# Mutational analysis of a nanobody designed against an L,D-TPase catalytic domain

The target is an L,D-TPase catalytic domain-containing protein from Bacillota.

Target sequence: MPSYNIRVSIERLRLDLLDGNEVVRSYPVALGKLATSTPQGNFTIISKVPYPNSYPGGPLSVFGTYWLGLSKPHYGIHGTNNPSSIGHYVSHGCIRMYNEDVNALAKIVPIGTPVRIRQK

Starting nanobody (numbered sequentially, not by an antibody scheme): EVQLLESGGGLVQPGGSLRLSCAASGRTSTVIAMAWFRQAPGKERELVSEIDWFGDTNYADSVKGRFTISRDNSKNTLYLQMNSLKPEDTAVYYCNALDQVGRRLVNYWGQGTLVTVSS

Predicted structure:
């Protein structure tokens, strides 16, 4: 049984998917700017909602194609309608991924997957 | 649950302005985004603008530069400032809140407010 967990490195602007201690995937992300920095801590994925199930009536959303809710209220790992933001500190705190990347991540990780967000 | 009440619609001449308001009440502590949608007669409901909890916004191309979404969290009120209105903006405008309820995202909708742009 895989032991999936997620590590987000603020200084690297990367989200790593691990199985135990082994990095099996790594994705670039956008994170919060200094005034609204992405919170460090230990969280879990509490919801997994794909588009269009998450947003009726519009094909493009600030959340892109997938929302992975975190145990910290209001925070999520999600897609984007602004892919040029990936690799920069430009969000107001959520973790943005390319739509194809968050879709791939969502296919792998179950609800309850640990998410650790650290500076390094 | 979240209850939404829109106001501010009306009749306006082309080139005019209106400001829509949406008062949100009930359990709003898990809302992750709010939005304005519109539906013109014979057309599908379409996204006009959205704003997430932290203030990141998006606009339909047809309204960019003319409409501004904003939110006052202390009043739980969403606004849409509509400038340079065109007959094509005529529609019923709906407030939407996207709420995280356990493992699900749930959409809440207001009753709508009519905006008519006509000379």
């Amino acid at each position: 049984m895989p032991s999936y967990n997620i590590r987000v490195s603020i200084e690297r602007l990367r989200l790593d998917l691990l199985d135990g201690n082994e990095v099996v995937r790594s994705y670039p992300v956008a994170l919060g700017k200094l005034a609204t920095s992405t919170p460090q801590g230990n969280f879990t994925i509490i919801s997994k909602v794909p588009y269009p199930n998450s947003y009726p009536g519009g094909p493009l959303s600030v959340f892109g194609t997938y929302w992975l809710g975190l145990s910290k209220p209001h925070y999520g790992i999600h897609g984007t309608n602004n892919p040029s933001s990936i690799g920069h500190y430009v969000s107001h705190g959520c973790i943005r991924m390319y739509n194809e990347d968050v879709n791939a991540l969502a296919k792998i990780v179950p609800i309850g997957t640990p998410v650790r967000i650290r500076q390094k | 649950e979240v209850q939404l009440l829109e106001s501010g619609g009306g009749l306006v001449q082309p080139g005019g302005s209106l400001r829509l308001s949406c008062a949100a009440s009930g359990r709003t502590s898990t809302v992750i985004a709010m939005a304005w949608f519109r539906q013109a007669p014979g057309k599908e409901r379409e996204l006009v603008s959205e704003i997430d909890w932290f203030g990141d916004t998006n606009y339909a191309d047809s309204v960019k530069g003319r409409f501004t979404i904003s939110r006052d969290n202390s009043k739980n009120t969403l606004y849409l400032q509509m400038n340079s209105l065109k007959p094509e903006d005529t529609a019923v405008y709906y407030c939407n809140a996207l709420d995280q309820v356990g493992r699900r995202l749930v959409n809440y909708w207001g009753q709508g407010t009519l905006v008519t742009v006509s000379s």

All structures and binding outcomes described here are computed, and none comes from experiment.

## 1. W53T

Under W53T, predicted binding to the target is much worse. Trp53, in CDR2 of the binder, rests against target His74, whereas the threonine mutant yields no reliable model of the complex. A small polar side chain probably cannot replace the broad ring surface offered to the histidine. The starting design is retained.

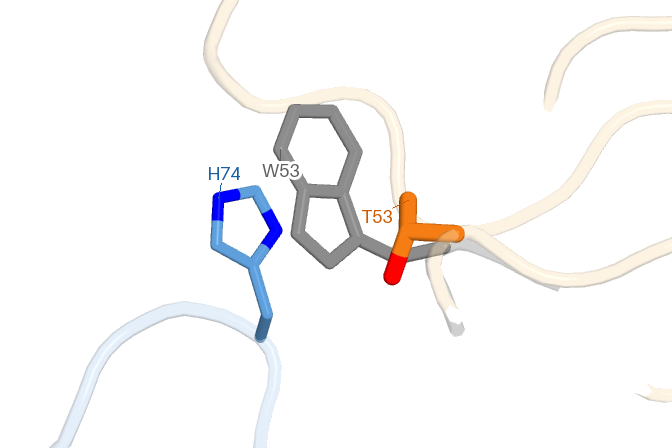
W53T near target His74, with the old side chain in gray, the new one in orange and target residues in blue. Here and below, any dashes link polar atoms that lie close in one sampled model; the text goes by what most predictions agree on, which may be fewer bonds.

## 2. D52M

Predicted binding under D52M is improved. Asp52 in CDR2 contacts only target Phe63, while methionine also reaches Val62, His78 and Cys94, the last of which binder Phe54 gives up. A flexible, nonpolar chain plausibly suits this largely hydrophobic patch better than a carboxylate, which is costly to remove from water. D52M is carried forward.

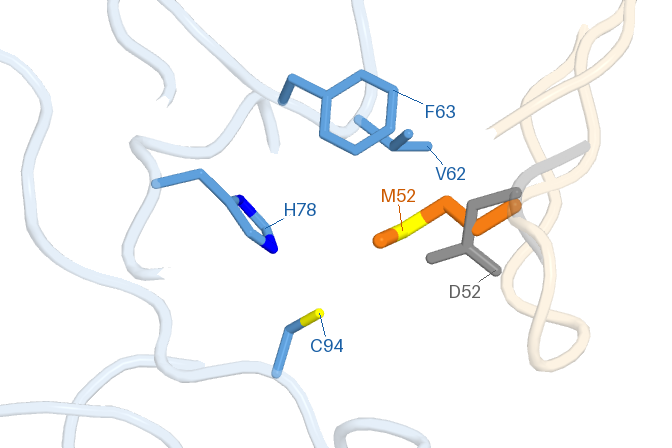
D52M with target Val62, Phe63, His78 and Cys94.

## 3. F54P/L105Y

The F54P/L105Y mutant, modelled with the target, is seemingly a far weaker binder than the best design so far. Proline at CDR2 position 54 keeps target Tyr75 and His92 but loses His74. In CDR3, tyrosine at 105 trades target Pro52 and Trp67 for Ser54 and Tyr55. New hydrogen bonds elsewhere apparently fail to compensate. Either mutation could be responsible, and neither is kept.

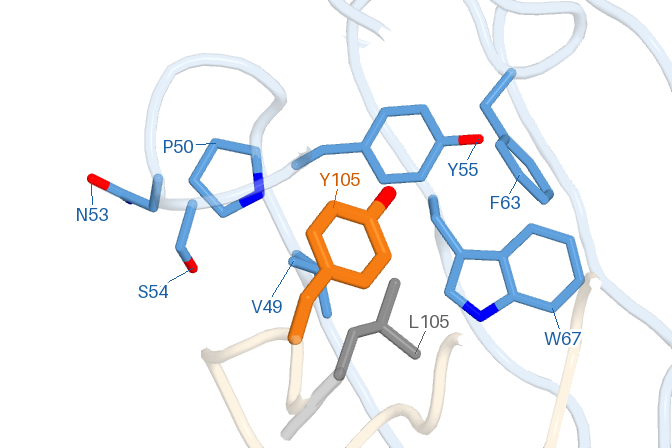
L105Y with target residues including Val49, Ser54, Tyr55 and Trp67.

## 4. I32P/G55K

With I32P/G55K in place, the binder is predicted to fall far short of the best design so far. Ile32 in CDR1 lies against target Phe63 and Trp67, and Gly55 in CDR2 grazes target His92. The mutant cannot be placed on the target with confidence. Proline may distort CDR1, or lysine may strain a turn suited to glycine. Both are discarded.

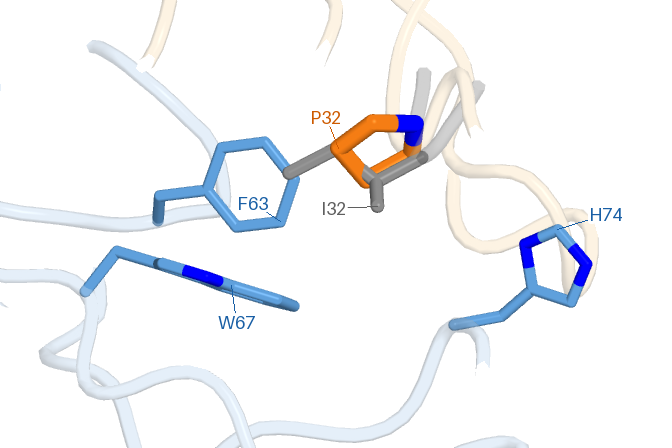
I32P with target Phe63, Trp67 and His74.

## 5. G55S/L105E

When G55S/L105E is introduced, predicted binding is greatly weakened. Binder Ser55 finds no lasting contact, and binder Asp56 loses its hydrogen bond to the backbone of target His92. Glu105 retains target Val49 but leaves Pro52 and Trp67. A charge is probably ill suited to that nonpolar surface, although the serine may share the blame. The pair is rejected.

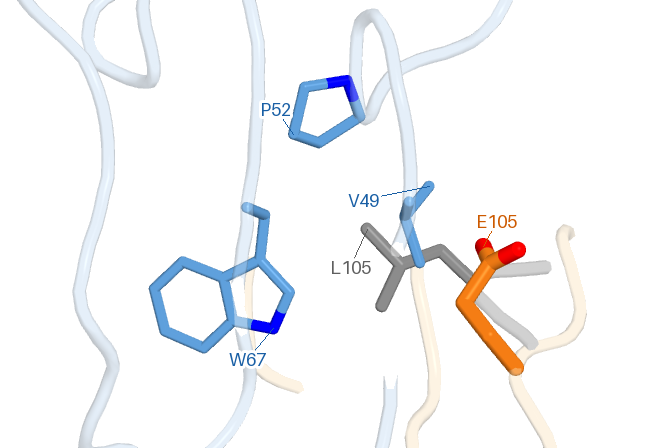
L105E with target Val49, Pro52 and Trp67.

## 6. L105I

Under L105I, modelled binding is worse. Binder Leu105 spans target Val49, Pro52 and Trp67, but isoleucine reaches only Val49. The two are equal in size and similarly hydrophobic, so shape is the likely cause: branching next to the backbone may hold the side chain away from Trp67. Leucine stays.

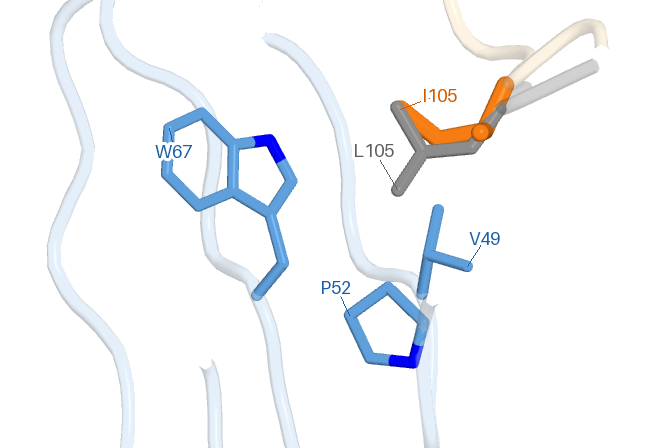
L105I with target Val49, Pro52 and Trp67.

## 7. R103T

Predicted binding under R103T is preserved. Arg103 in CDR3 leans on target Ile111, and threonine does the same, suggesting that this contact needs neither length nor positive charge. Binder Met52 loses target Cys94 without evident cost. Offering no advantage, the mutation is not adopted.

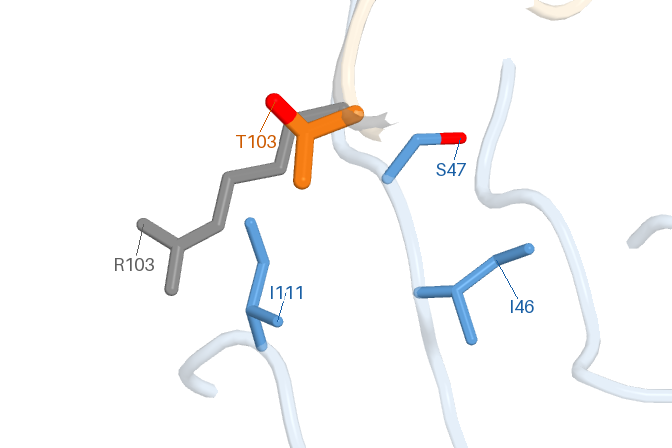
R103T with target Ile46, Ser47 and Ile111.

## 8. T30V/N107D

The T30V/N107D mutant is seemingly a weaker binder in the model. In CDR1, Thr30 only brushes target His74, whereas valine settles against Pro73 and His74. However, binder Ser29 loses its backbone hydrogen bond to His74, which may offset that gain. At CDR3 position 107, aspartate exchanges a marginal contact with target Asn53 for equally faint ones with Ser54 and Tyr55, adding a charge with no evident partner. Neither is kept.

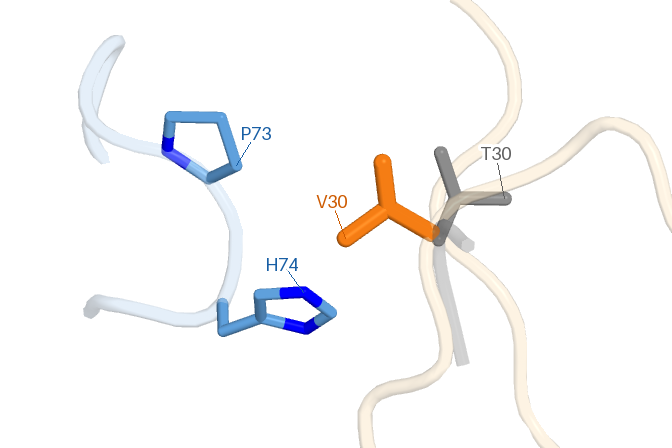
T30V with target Pro73 and His74.

## 9. G55R/L98F

With G55R/L98F in place, the binder is expected to underperform the best design so far. Phenylalanine at CDR3 position 98 keeps leucine's contact with target Phe63 and adds Tyr51 and Tyr55. Binder Arg55 has no stable partner, and binder Met52 withdraws from target His78 and Cys94. Any benefit of the aromatic contacts may be masked by the loss of glycine. Both mutations are dropped.

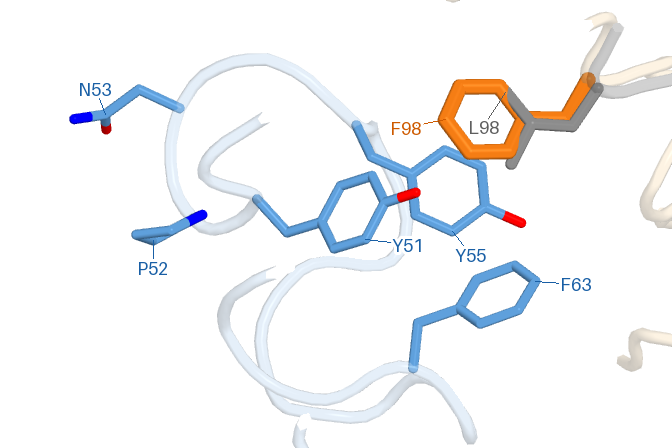
L98F with target residues including Tyr51, Tyr55 and Phe63.

## 10. V31K/F54R

When V31K/F54R is introduced, computed binding is sharply weakened. Binder Arg54 keeps the phenylalanine's neighbors and adds hydrogen bonds to target Tyr75 and the His92 backbone. In CDR1, Lys31 touches target His74 but lacks valine's backbone hydrogen bond to it. Binder Ser29 also loses its bond to His74, and Ile32 cedes target Phe63 and Trp67 to binder Trp53. This disturbance of CDR1 plausibly outweighs the new bonds, and the pair is rejected.

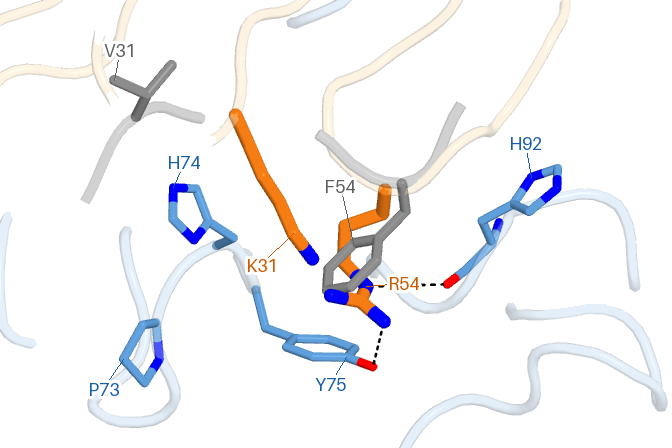
V31K/F54R with target Pro73, His74, Tyr75 and His92.

## 11. L105M/N107Y

Under L105M/N107Y, predicted binding is essentially unaffected. Binder Met105 loses target Pro52 but, unlike tyrosine, glutamate or isoleucine, holds both Val49 and Trp67. Binder Tyr107 gains a hydrogen bond to the backbone of target Asn53, while binder Glu50 loses one to target Ser61. Gains and losses may cancel, and the best design so far stands.

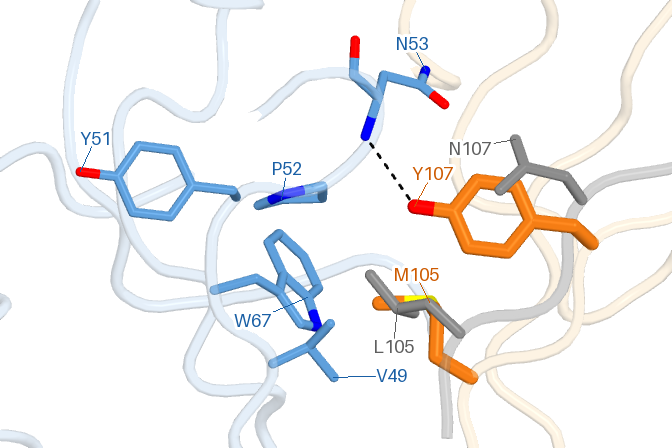
L105M/N107Y with target Val49, Pro52, Asn53 and Trp67.

## 12. S29G

Modelled binding under S29G is preserved. Ser29 in CDR1 hydrogen-bonds to target His74 through its backbone, and glycine keeps that bond. The hydroxyl therefore appears dispensable, but removing it brings no gain, so serine remains.

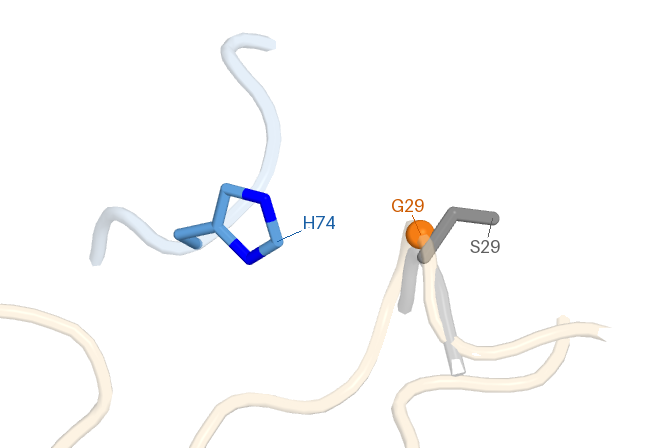
S29G with target His74.

## 13. F54Y/D56Q

The F54Y/D56Q mutant is predicted to be a much weaker binder. Binder Tyr54 retains target His92 but loses His74 and Tyr75. Asp56 in CDR2 forms a salt bridge with target Arg96 and hydrogen bonds with His92, whereas neutral glutamine merely touches Val62. The combined loss of ring packing and charge pairing is a likely explanation. Neither mutation is retained.

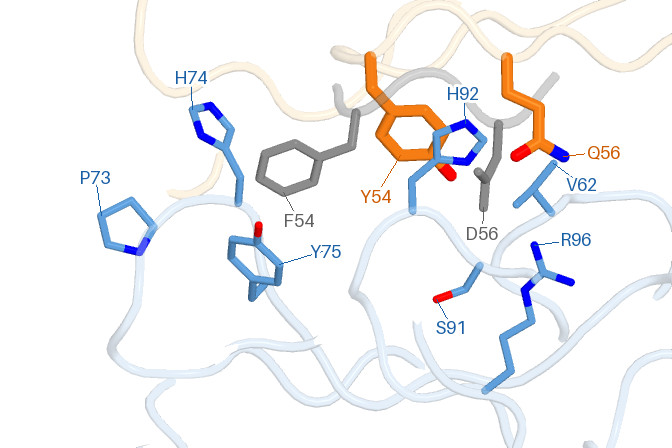
F54Y/D56Q with target residues including His74, Tyr75, His92 and Arg96.

## 14. N58T/G102L

With N58T/G102L in place, the modelled binder appears to trail the best design so far. Threonine at CDR2 position 58 reproduces asparagine's hydrogen bonds to target Asn81 and the Leu60 backbone, and its contact with Val62. Leucine at CDR3 position 102, like glycine, only skims target Ile46 and Ser47. The contacts do not explain the decline, and the pair is set aside.

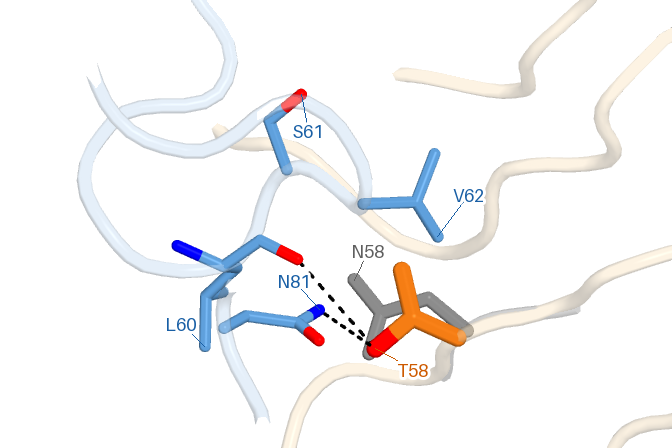
N58T with target Leu60, Ser61, Val62 and Asn81.

## 15. T30I/D56Q

When T30I/D56Q is introduced, predicted binding is weakened. Binder Ile30, like valine before it, gains packing against target Pro73 and His74. Binder Gln56 touches target Val62 and His92, but replaces the salt bridge to Arg96 with a hydrogen bond and loses the hydrogen bonds to His92. Both mutants containing glutamine here fare poorly, hinting that the negative charge matters, although D56Q is not tested alone. Both mutations are discarded.

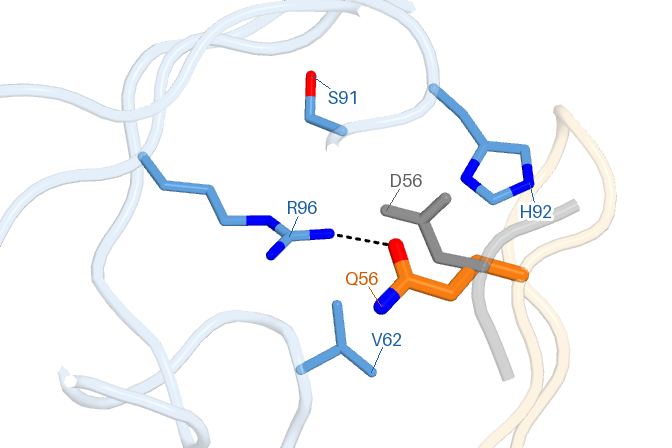
D56Q with target Val62, Ser91, His92 and Arg96.

## 16. W53S/G55L

Under W53S/G55L, computed binding is worse. Binder Ser53 hardly reaches target His74, consistent with the earlier suggestion that this position needs a ring. Binder Leu55 makes no persistent contact, as with serine and arginine there. Either mutation could account for the result, and neither is carried forward.

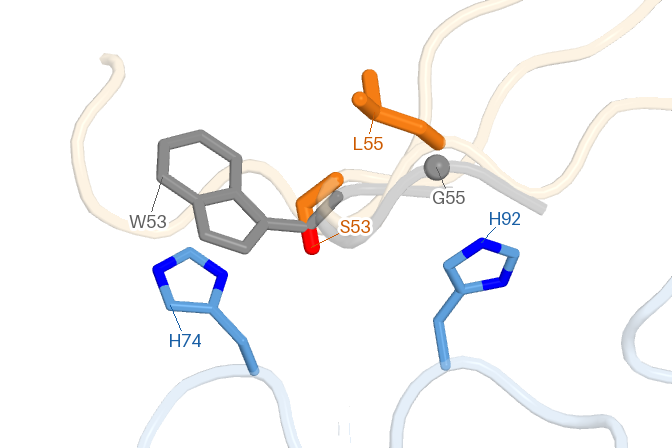
W53S/G55L with target His74 and His92.

## 17. D56E/R104Y

Predicted binding under D56E/R104Y is improved. Binder Glu56 gives up the hydrogen bonds to target His92 but keeps the salt bridge with Arg96 and lies against Val62 and His92. Binder Trp53 gains a hydrogen bond to target His74, while Met52 loses target His78 and Cys94, and Phe54 loses His92. CDR3 position 104 has no consistent target contact as either arginine or tyrosine.

Glutamate resembles glutamine except for its charge, so the comparison supports a role for the salt bridge, though an indirect effect of Tyr104 cannot be excluded. Both mutations enter the best design so far.

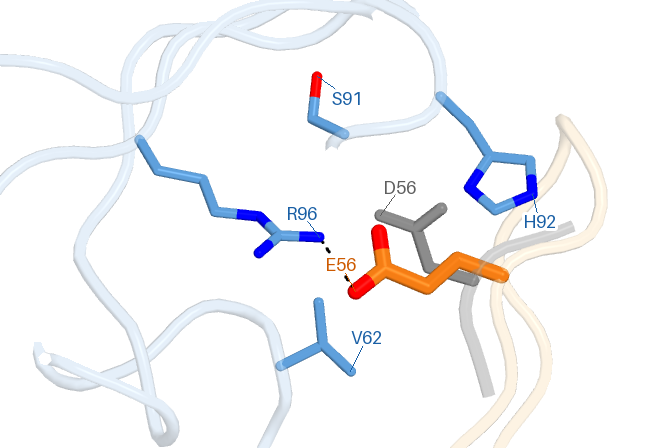
D56E with target Val62, Ser91, His92 and Arg96.

## 18. W53F/F54V

The W53F/F54V mutant, modelled with the target, is seemingly a stronger binder than the best design so far. Binder Phe53 loses tryptophan's hydrogen bond but keeps a ring against target His74. Binder Val54 holds target His74 and Tyr75 and recovers His92, while Met52 regains target Cys94. Smaller hydrophobic side chains may let CDR2 seat more closely, although their separate contributions are unknown. Both are kept.

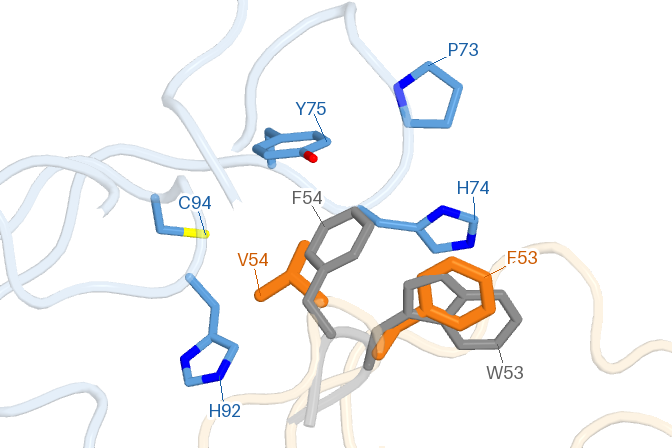
W53F/F54V with target Pro73, His74, Tyr75, His92 and Cys94.

## 19. The resulting design and the target's preferences

The best design overall carries D52M/W53F/F54V/D56E/R104Y. It is predicted to bind far better than the starting nanobody, with a confidently modelled interface.

Final sequence: EVQLLESGGGLVQPGGSLRLSCAASGRTSTVIAMAWFRQAPGKERELVSEIMFVGETNYADSVKGRFTISRDNSKNTLYLQMNSLKPEDTAVYYCNALDQVGRYLVNYWGQGTLVTVSS

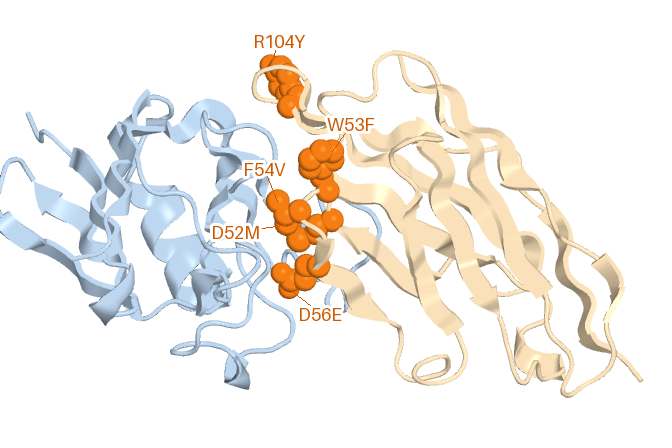
The final complex, with the target in pale blue, the binder in pale orange and side chains that differ from the start as orange spheres.

The predictions favor a largely hydrophobic CDR2 with an acidic anchor. The clearest gain comes from methionine at binder position 52, facing target Val62, Phe63 and Cys94. They also favor an aromatic ring at 53 against target His74, a nonpolar residue such as valine at 54 beside Tyr75 and His92, and a carboxylate at 56 paired with Arg96. At CDR3 position 105, leucine, or possibly methionine, bridges target Val49 and Trp67.

The final model also retains binder Ile32 and Leu98 on target Phe63, hydrogen bonds from binder Glu50, Asn58 and Gln100, and framework packing around target Pro56 and Gly57, although their individual importance is not established. Binder positions 29 and 103 tolerate the smaller residues tried.

The predictions disfavor a small polar residue at binder position 53 and isoleucine at 105. From paired mutations only, they also argue against replacing Gly55, neutralizing position 56, or placing proline at 32 or 54, arginine or tyrosine at 54, or glutamate or tyrosine at 105. Additional hydrogen bonds appear to be a poor exchange for lost hydrophobic packing on this target.